The target was a glutathione S-transferase from Burkholderiaceae: MKLVGPWLSGYTRRVGVTLNLLNIPFEHLPYHAYRQPERVAAFSPMKRVPALQLDDGQVLIDSGAIVDYLDSLVPAEQRLMPAGGPERVRAMQLVSYAAACYDKLARYCDELMLRPESHRLPHLQAGYLEQMQAGFGILNDAHAEPWLLGARISQADIMTVIAFQSAAVVMPHAITGDAFPRLARLAQHAMQSTAFSSTVPDLSDLQASGLVGTNGGA

The starting binder was a nanobody, numbered sequentially along its chain: QVQLVESGGGLVQAGGSLRLSCAASGSTVSKYSMGWYRQAPGKQRELVAVILASVLTRYADSVEGRSTISSDNAKNTVYLQLSSLKPEDTAVYYCNALSPIRRGDGPRDNYWGQGTQVTVSS

The predicted pose of the binder on its target:
């Protein structure tokens, strides 16, 4: 299998962590939608990441569909989503809150990175932050140790850790371990696994995005 | 205003180790992309290591596998452990605190320490 997208994409990282936890081998193709659009288009005409190419050449898109497919490849006891009933509904709702937080973070980043400074809308940015804080508050209160649902890791944990870490990096004054202490513990617990730690964005990607300074210190 | 004070530099033989410290005041290190940079004489300053959100770390290729960046939030201090030191690691080492995203229309918060000299003898 070939996973297309950079680790800087939180939804690509979600698929990468899922592949790692399920012990499914893959080749990582860290192509960016903006920097390498033709390389991404060769796998996904919409130029969206993540894209997962199967061994038969079929390409799956949308991280939610991809991780649902990947669960179908393993025995039920290894799966990252509950099979059904109220437990599955709860897991799906926690994933939805985490994904919604990440979507608002992505809109916030679009304002800062893509919109000319004179055209940015501060009330829109404030609204995105309020929605993220509400969603992370719900997730923080739901945490049942060591994982959100209790003893077993699920997609709710994967998406929550990625969304929280990404938001904490971008908005360290507002999305903090002090404000969300149970999410901070969840993220620390998850990072003890190479399934998560091996998907941290590369230094060159962090520098190119402006999250980390360049070699000249800017 | 954030102030950064580096320490732990000095003269060390090749193959040795050093731990550099960056003590911050005026704000908390967890609010910044914290980085170590180095500048050898006549060369451009280069990134060595970063720590984001106090947990996410990345390293330049030149020090990968022989360096560790960490933070102690209770002491408001960031560390750089260097091992298997080489003469080419000789440089002034600078601590940096960078706001990851600019707030408002002003320049980003970007603070530098005064540096600490590391000299690796053959």
């Amino acid at each position: 299998m070939k996973l297309v997208g950079p680790w800087l994409s939180g939804y690509t990282r979600r698929v990468g962590v899922t592949l790692n936890l399920l012990n499914i081998p893959f080749e990582h193709l860290p192509y960016h939608a903006y920097r390498q659009p033709e390389r991404v288009a060769a796998f996904s005409p919409m130029k969206r990441v993540p894209a997962l190419q199967l061994d038969d050449g079929q390409v799956l898109i949308d991280s939610g569909a991809i991780v649902d497919y990947l669960d179908s490849l393993v025995p039920a006891e290894q799966r990252l989503m509950p099979a059904g009933g109220p437990e599955r509904v709860r897991a799906m709702q926690l994933v939805s809150y985490a994904a919604a937080c990440y979507d608002k973070l992505a809109r916030y980043c679009d304002e800062l990175m893509l919109r000319p400074e004179s055209h940015r809308l501060p009330h829109l940015q404030a609204g995105y932050l309020e929605q993220m804080q509400a969603g992370f508050g719900i997730l923080n209160d739901a945490h049942a140790e060591p994982w959100l649902l209790g003893a077993r890791i699920s997609q709710a944990d994967i998406m929550t850790v990625i969304a929280f870490q990404s938001a904490a990096v971008v908005m360290p004054h507002a999305i903090t371990g002090d404000a969300f202490p149970r999410l901070a513990r969840l993220a620390q617990h998850a990072m003890q696994s190479t399934a998560f730690s091996s998907t941290v964005p590369d230094l060159s990607d962090l520098q190119a995005s402006g999250l980390v300074g360049t070699n000249g210190g800017a | 205003q954030v102030q950064l004070v580096e320490s732990g530099g000095g003269l060390v033989q090749a193959g040795g180790s050093l731990r550099l410290s960056c003590a911050a005041s005026g704000s908390t290190v967890s609010k910044y992309s914290m980085g170590w940079y180095r500048q050898a004489p006549g060369k451009q300053r280069e990134l060595v290591a970063v720590i984001l959100a106090s947990v996410l770390t990345r390293y330049a290729d030149s020090v990968e596998g022989r360096s560790t960046i960490s933070s102690d939030n209770a002491k408001n201090t960031v560390y750089l452990q260097l091992s298997s030191l080489k003469p080419e690691d000789t440089a002034v080492y600078y601590c940096n605190a960078l706001s990851p995203i600019r707030r408002g229309d002003g320049p980003r918060d970007n603070y530098w320490g005064q540096g600490t000299q590391v000299t690796v003898s053959s």

All structures and binding changes here came from a model's prediction of each variant's interface, not from measurement.

We began with two changes in the binder's CDR3, isoleucine 101 to methionine and glycine 106 to asparagine, and the predicted affinity roughly equalled that of the starting design. Methionine kept isoleucine's contacts with the target's Leu112, Val170 and Leu211 and added Met113, while position 106 still only grazed the target's Glu117. That hydrophobic patch apparently accepted either side chain, and the starting design remained the current lead.

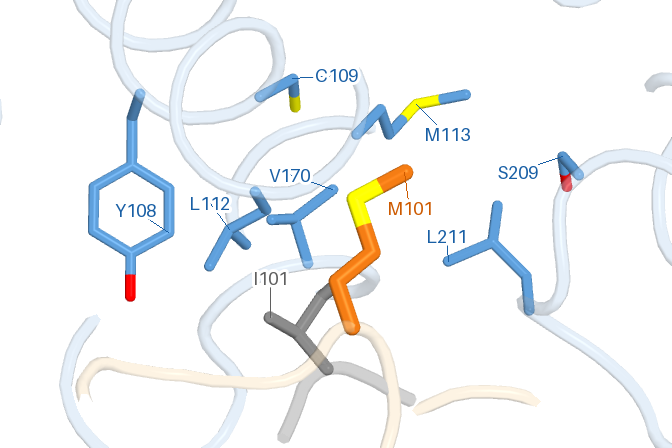
Isoleucine 101 to methionine is shown near the target's Leu112, Met113, Val170 and Leu211, with the old side chain gray, the new one orange and target residues blue. Each close-up shows one of several predicted models, with close polar atoms joined by dashes; some don't hold up in repeat predictions, and the text doesn't count them.

Next came proline 100 to alanine, also in CDR3, and predicted binding stayed put. Alanine rested against the target's Pro172 as proline had, suggesting that the ring was dispensable. The change was not kept.

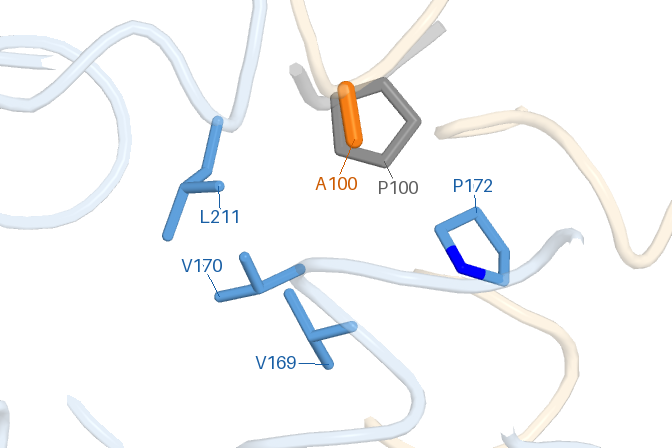
Proline 100 to alanine is shown with the target's Val169, Val170, Pro172 and Leu211.

Judged against the current lead, leucine 52 to tryptophan in CDR2 greatly diminished predicted binding. Leucine had nestled among the target's Val169, Leu206 and Val212, whereas this design could not be placed reliably. The indole was probably too bulky for that hydrophobic cluster.

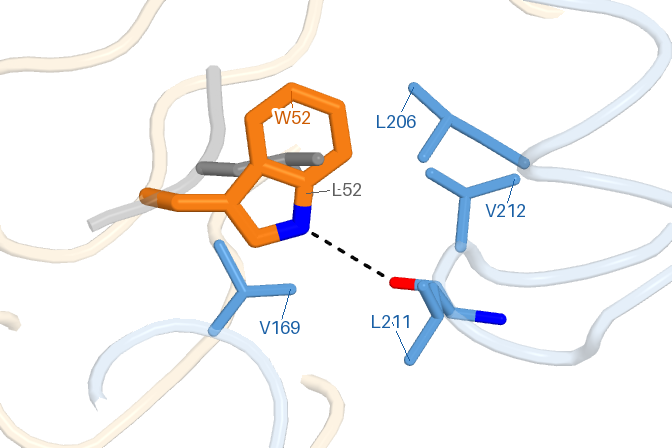
Leucine 52 to tryptophan is shown with the target's Val169, Leu206 and Val212.

With alanine 53 changed to leucine, modelled binding was essentially maintained. This CDR2 residue kept the target's Ala168 and Val169 and reached Gln165, but the binder's Leu56 lost Gln165 and its Leu52 lost the target's Leu206. Gains and losses may have cancelled, and alanine stayed.

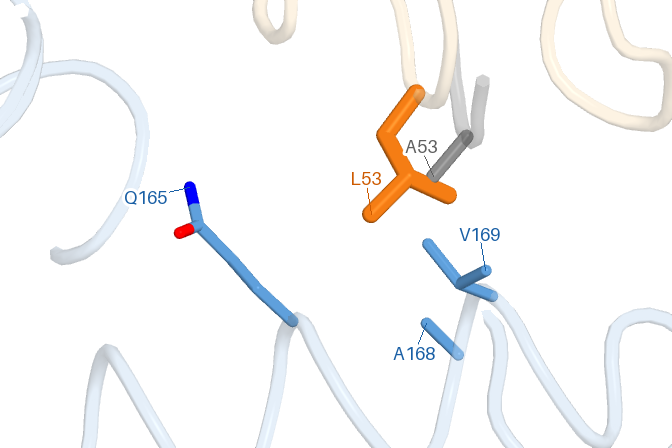
Alanine 53 to leucine is shown beside the target's Gln165, Ala168 and Val169.

For the design changing proline 100 to tyrosine, predicted affinity decreased sharply. Proline had lain against the target's Pro172, but tyrosine yielded no dependable complex. Since alanine had been tolerated, the likely trouble was the size of the aromatic ring.

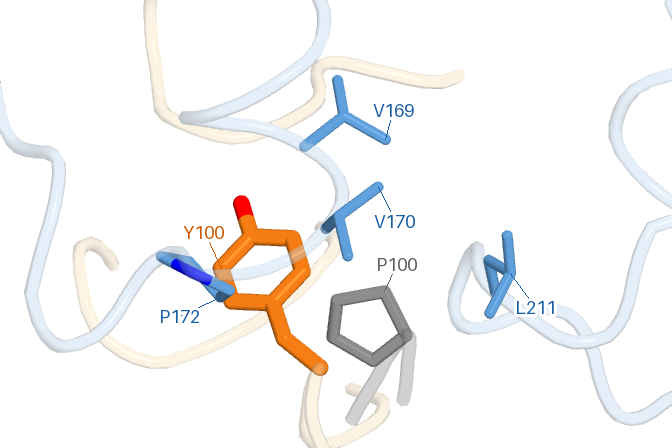
Proline 100 to tyrosine is shown near the target's Val170, Pro172 and Leu211.

The computed affinity conferred by leucine 52 to proline trailed far behind that of the current lead. No trustworthy arrangement emerged. Proline presumably could not reach across the target's Val169, Leu206 and Val212 as leucine had, and it may also have distorted the CDR2 backbone.

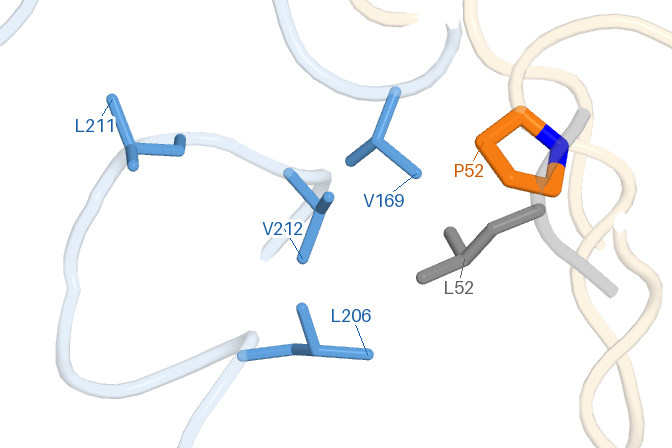
Leucine 52 to proline is shown with the target's Val169, Leu206 and Val212.

As for leucine 56 to arginine, predicted binding went down steeply. This CDR2 leucine had leaned on the target's Gln165, Met191 and Val200, and with arginine the binder's placement became uncertain. A long, charged side chain was plausibly a poor match for that largely nonpolar surface.

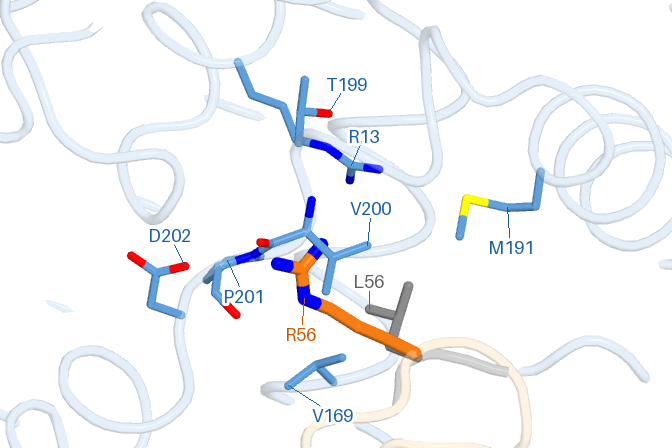
Leucine 56 to arginine is laid onto the earlier design's pose, near the target's Arg13, Met191 and Val200.

Compared with the current lead, leucine 56 to glycine together with arginine 58 to glutamine gave diminished predicted binding. Glycine made no lasting contact in leucine's place. Arginine, also in CDR2, had hydrogen-bonded to the target's backbone at Val200 and Pro201 and lain against Val200 and Leu203, while glutamine kept only the bond to Pro201. Either loss could have mattered, and neither change was kept.

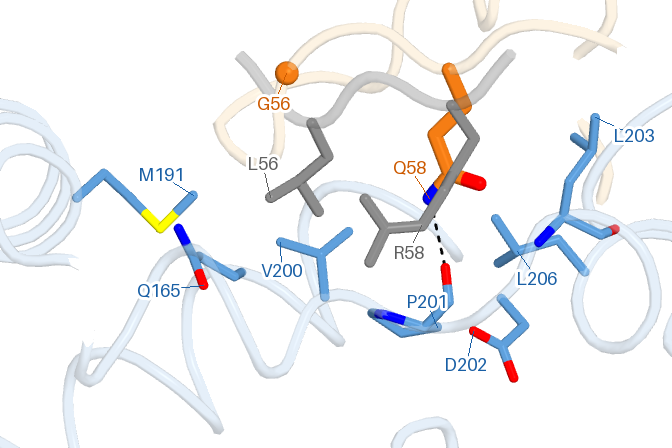
Leucine 56 to glycine and arginine 58 to glutamine are shown with the target's Gln165, Met191, Val200 and Pro201.

With arginine 58 to lysine and arginine 103 to tryptophan applied, binding was predicted to be enhanced. Lysine gave up arginine's backbone hydrogen bonds but lay along the target's Val200, Asp202 and Leu203. In CDR3, Arg103 had touched the target's His173, whereas tryptophan spread over Tyr108, Glu111, Leu112, Arg120 and Gln125, hydrogen-bonding to Gln125. That broad surface plausibly suited a large, flat ring, although neither change was tested alone. This design became the current lead.

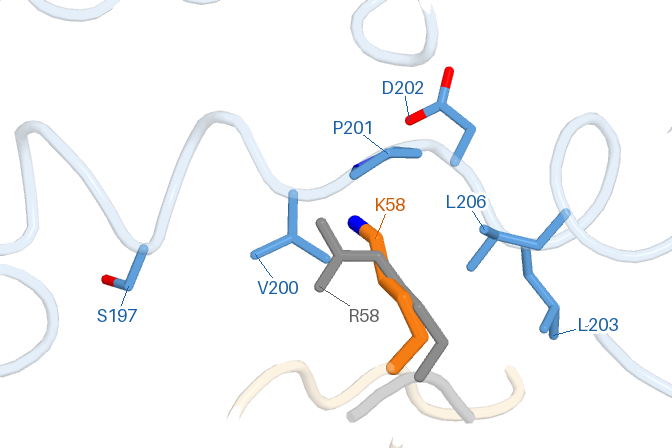
Arginine 58 to lysine is shown beside the target's Val200, Asp202 and Leu203.

When serine 99 was changed to glycine, predicted affinity increased, and the change joined the current lead. Neither residue held a steady contact with the target from this CDR3 position. Elsewhere, the binder's Gln44 met the target's Gly216, and its Trp103 lost the hydrogen bond to Gln125. The contacts did not explain the gain, though glycine may have let the loop settle more comfortably.

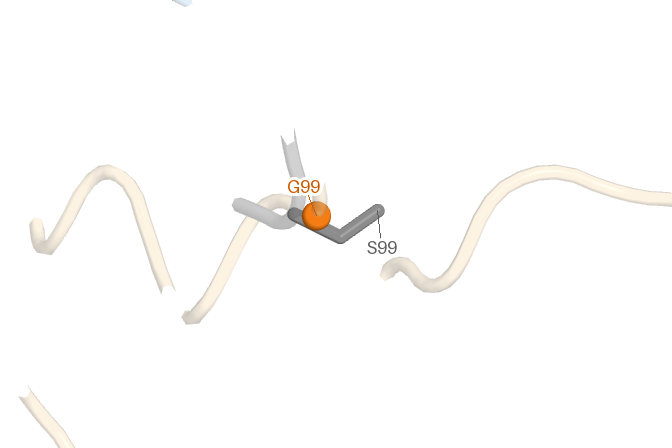
Serine 99 to glycine is shown, with no target residue near enough to draw.

The affinity expected from valine 50 to tyrosine plus glycine 104 to alanine fell far short of the current lead's. Val50 in CDR2 had touched the target's Val212, and Gly104 in CDR3 had only skimmed its Glu117. The new design found no reliable position on the target. Tyrosine may have crowded the interface, or alanine may have restricted the loop, and both were dropped.

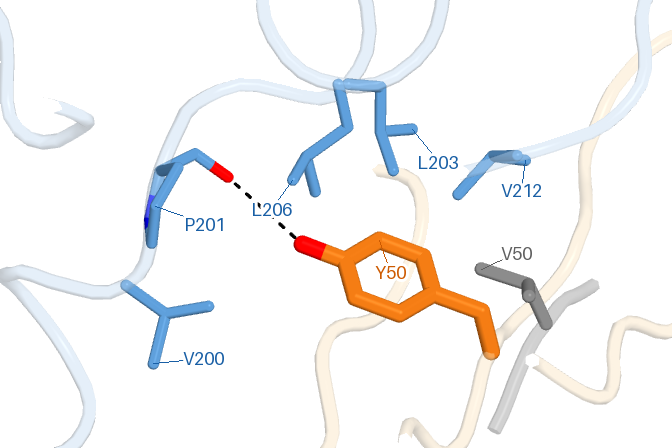
Valine 50 to tyrosine is shown with the target's Leu203, Leu206 and Val212.

Then came serine 33 to valine with aspartate 105 to glutamate, and modelled binding went down a long way. Ser33 in CDR1 had hydrogen-bonded to the backbone of the target's Leu211, while valine, lacking a hydroxyl, hardly reached Leu211 or Val212. Asp105 in CDR3 had made a backbone hydrogen bond to the target's Glu117 despite their like charges, but glutamate merely brushed it. The binder's Tyr37 also lost its bond to the target's Gly213 backbone. Lost hydrogen bonding was a likely cause, though neither change could be singled out.

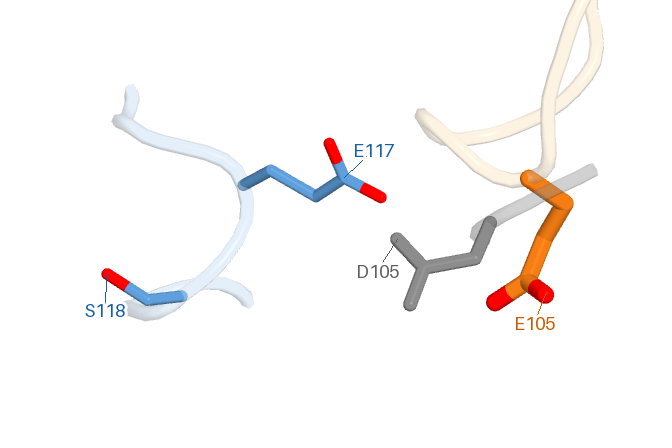
Aspartate 105 to glutamate is shown near the target's Glu117 and Ser118.

Set against the current lead, leucine 98 to lysine with asparagine 110 to glutamine, both in CDR3, made little difference to predicted binding. Lysine kept leucine's contact with the target's Val212, added Gly213 and hydrogen-bonded to the Gly210 backbone. Asparagine had scarcely met the target's Gly217, whereas glutamine touched Gly213 and bonded to Thr214. However, the binder's framework lost hydrogen bonds to the target's Asn215 and Gly216, perhaps offsetting those gains. The current lead stood.

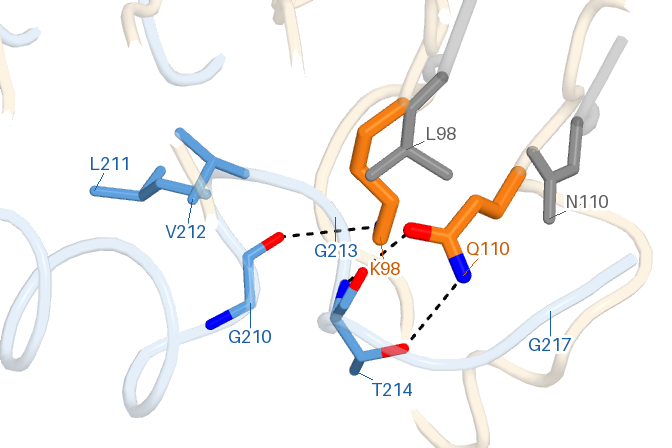
Leucine 98 to lysine and asparagine 110 to glutamine are shown along the target's Gly210, Val212, Gly213 and Thr214.

With serine 33 changed to threonine, computed binding was enhanced, and the change was carried forward. Threonine preserved the hydrogen bond to the target's Leu211 backbone and added packing against Val212. It seemed to offer valine's branched shape while retaining serine's hydroxyl.

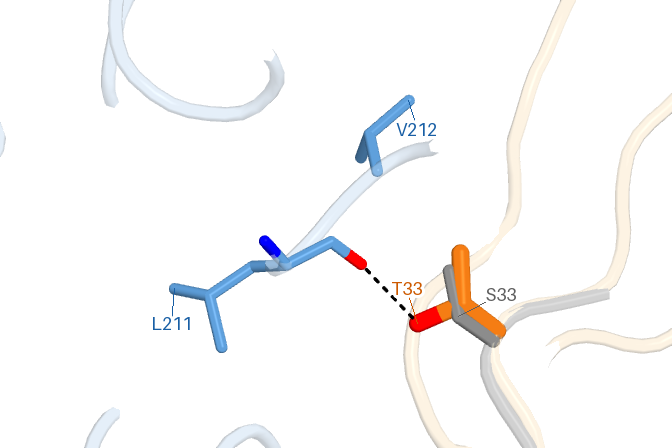
Serine 33 to threonine is shown beside the target's Leu211 and Val212.

For the design changing arginine 102 to leucine, predicted affinity was about maintained. This CDR3 arginine had made a backbone hydrogen bond to the target's Arg120, while leucine only glanced off its Leu112. That bond therefore seemed inessential, but the current lead kept arginine.

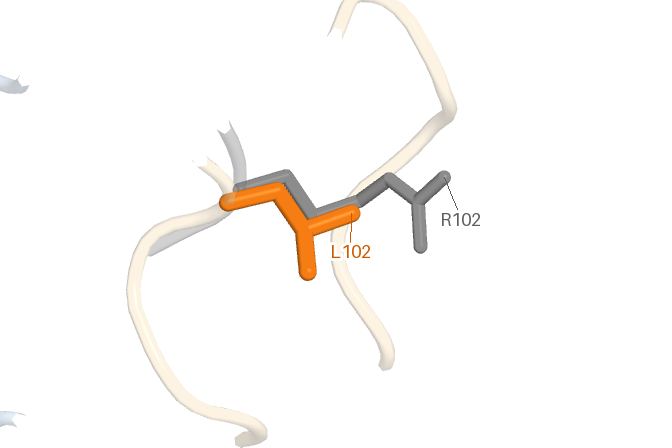
Arginine 102 to leucine is shown, with no target residue close enough to appear.

The best design overall combined serine 33 to threonine, arginine 58 to lysine, serine 99 to glycine and arginine 103 to tryptophan. Its interface was modelled confidently, and it was predicted to bind far better than the start.

Its sequence was: QVQLVESGGGLVQAGGSLRLSCAASGSTVSKYTMGWYRQAPGKQRELVAVILASVLTKYADSVEGRSTISSDNAKNTVYLQLSSLKPEDTAVYYCNALGPIRWGDGPRDNYWGQGTQVTVSS

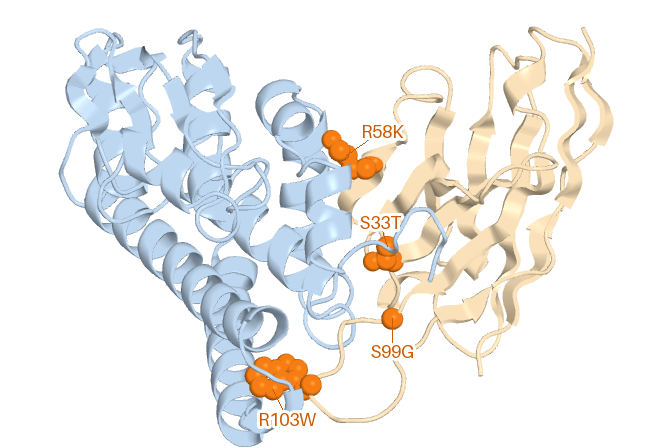
The whole final complex is shown with the target pale blue, the binder pale orange and the side chains that differ from the start as orange spheres.

So what did this target want from a binder? The predictions favored medium-sized aliphatic side chains in CDR2, with Val50 and Leu52 against the target's Val169, Leu206 and Val212 cluster, and Leu56 nearby. At binder position 33, they favored threonine, which could both bond to the target's Leu211 backbone and touch Val212. They also favored glycine at 99 and, as a pair, lysine at 58 beside the target's Asp202 and tryptophan at 103 on the surface around its Tyr108 and Leu112.

The predictions argued against tryptophan or proline at binder position 52, arginine at 56 and tyrosine at 100, where a small residue sufficed. Paired changes cast less certain doubt on trimming 56 and 58, enlarging 50 and 104, and removing the hydroxyl at 33 while lengthening 105. Extra contacts alone were not enough, since designs that added them at 53, at 101, or at 98 and 110 left predicted binding about where it had been.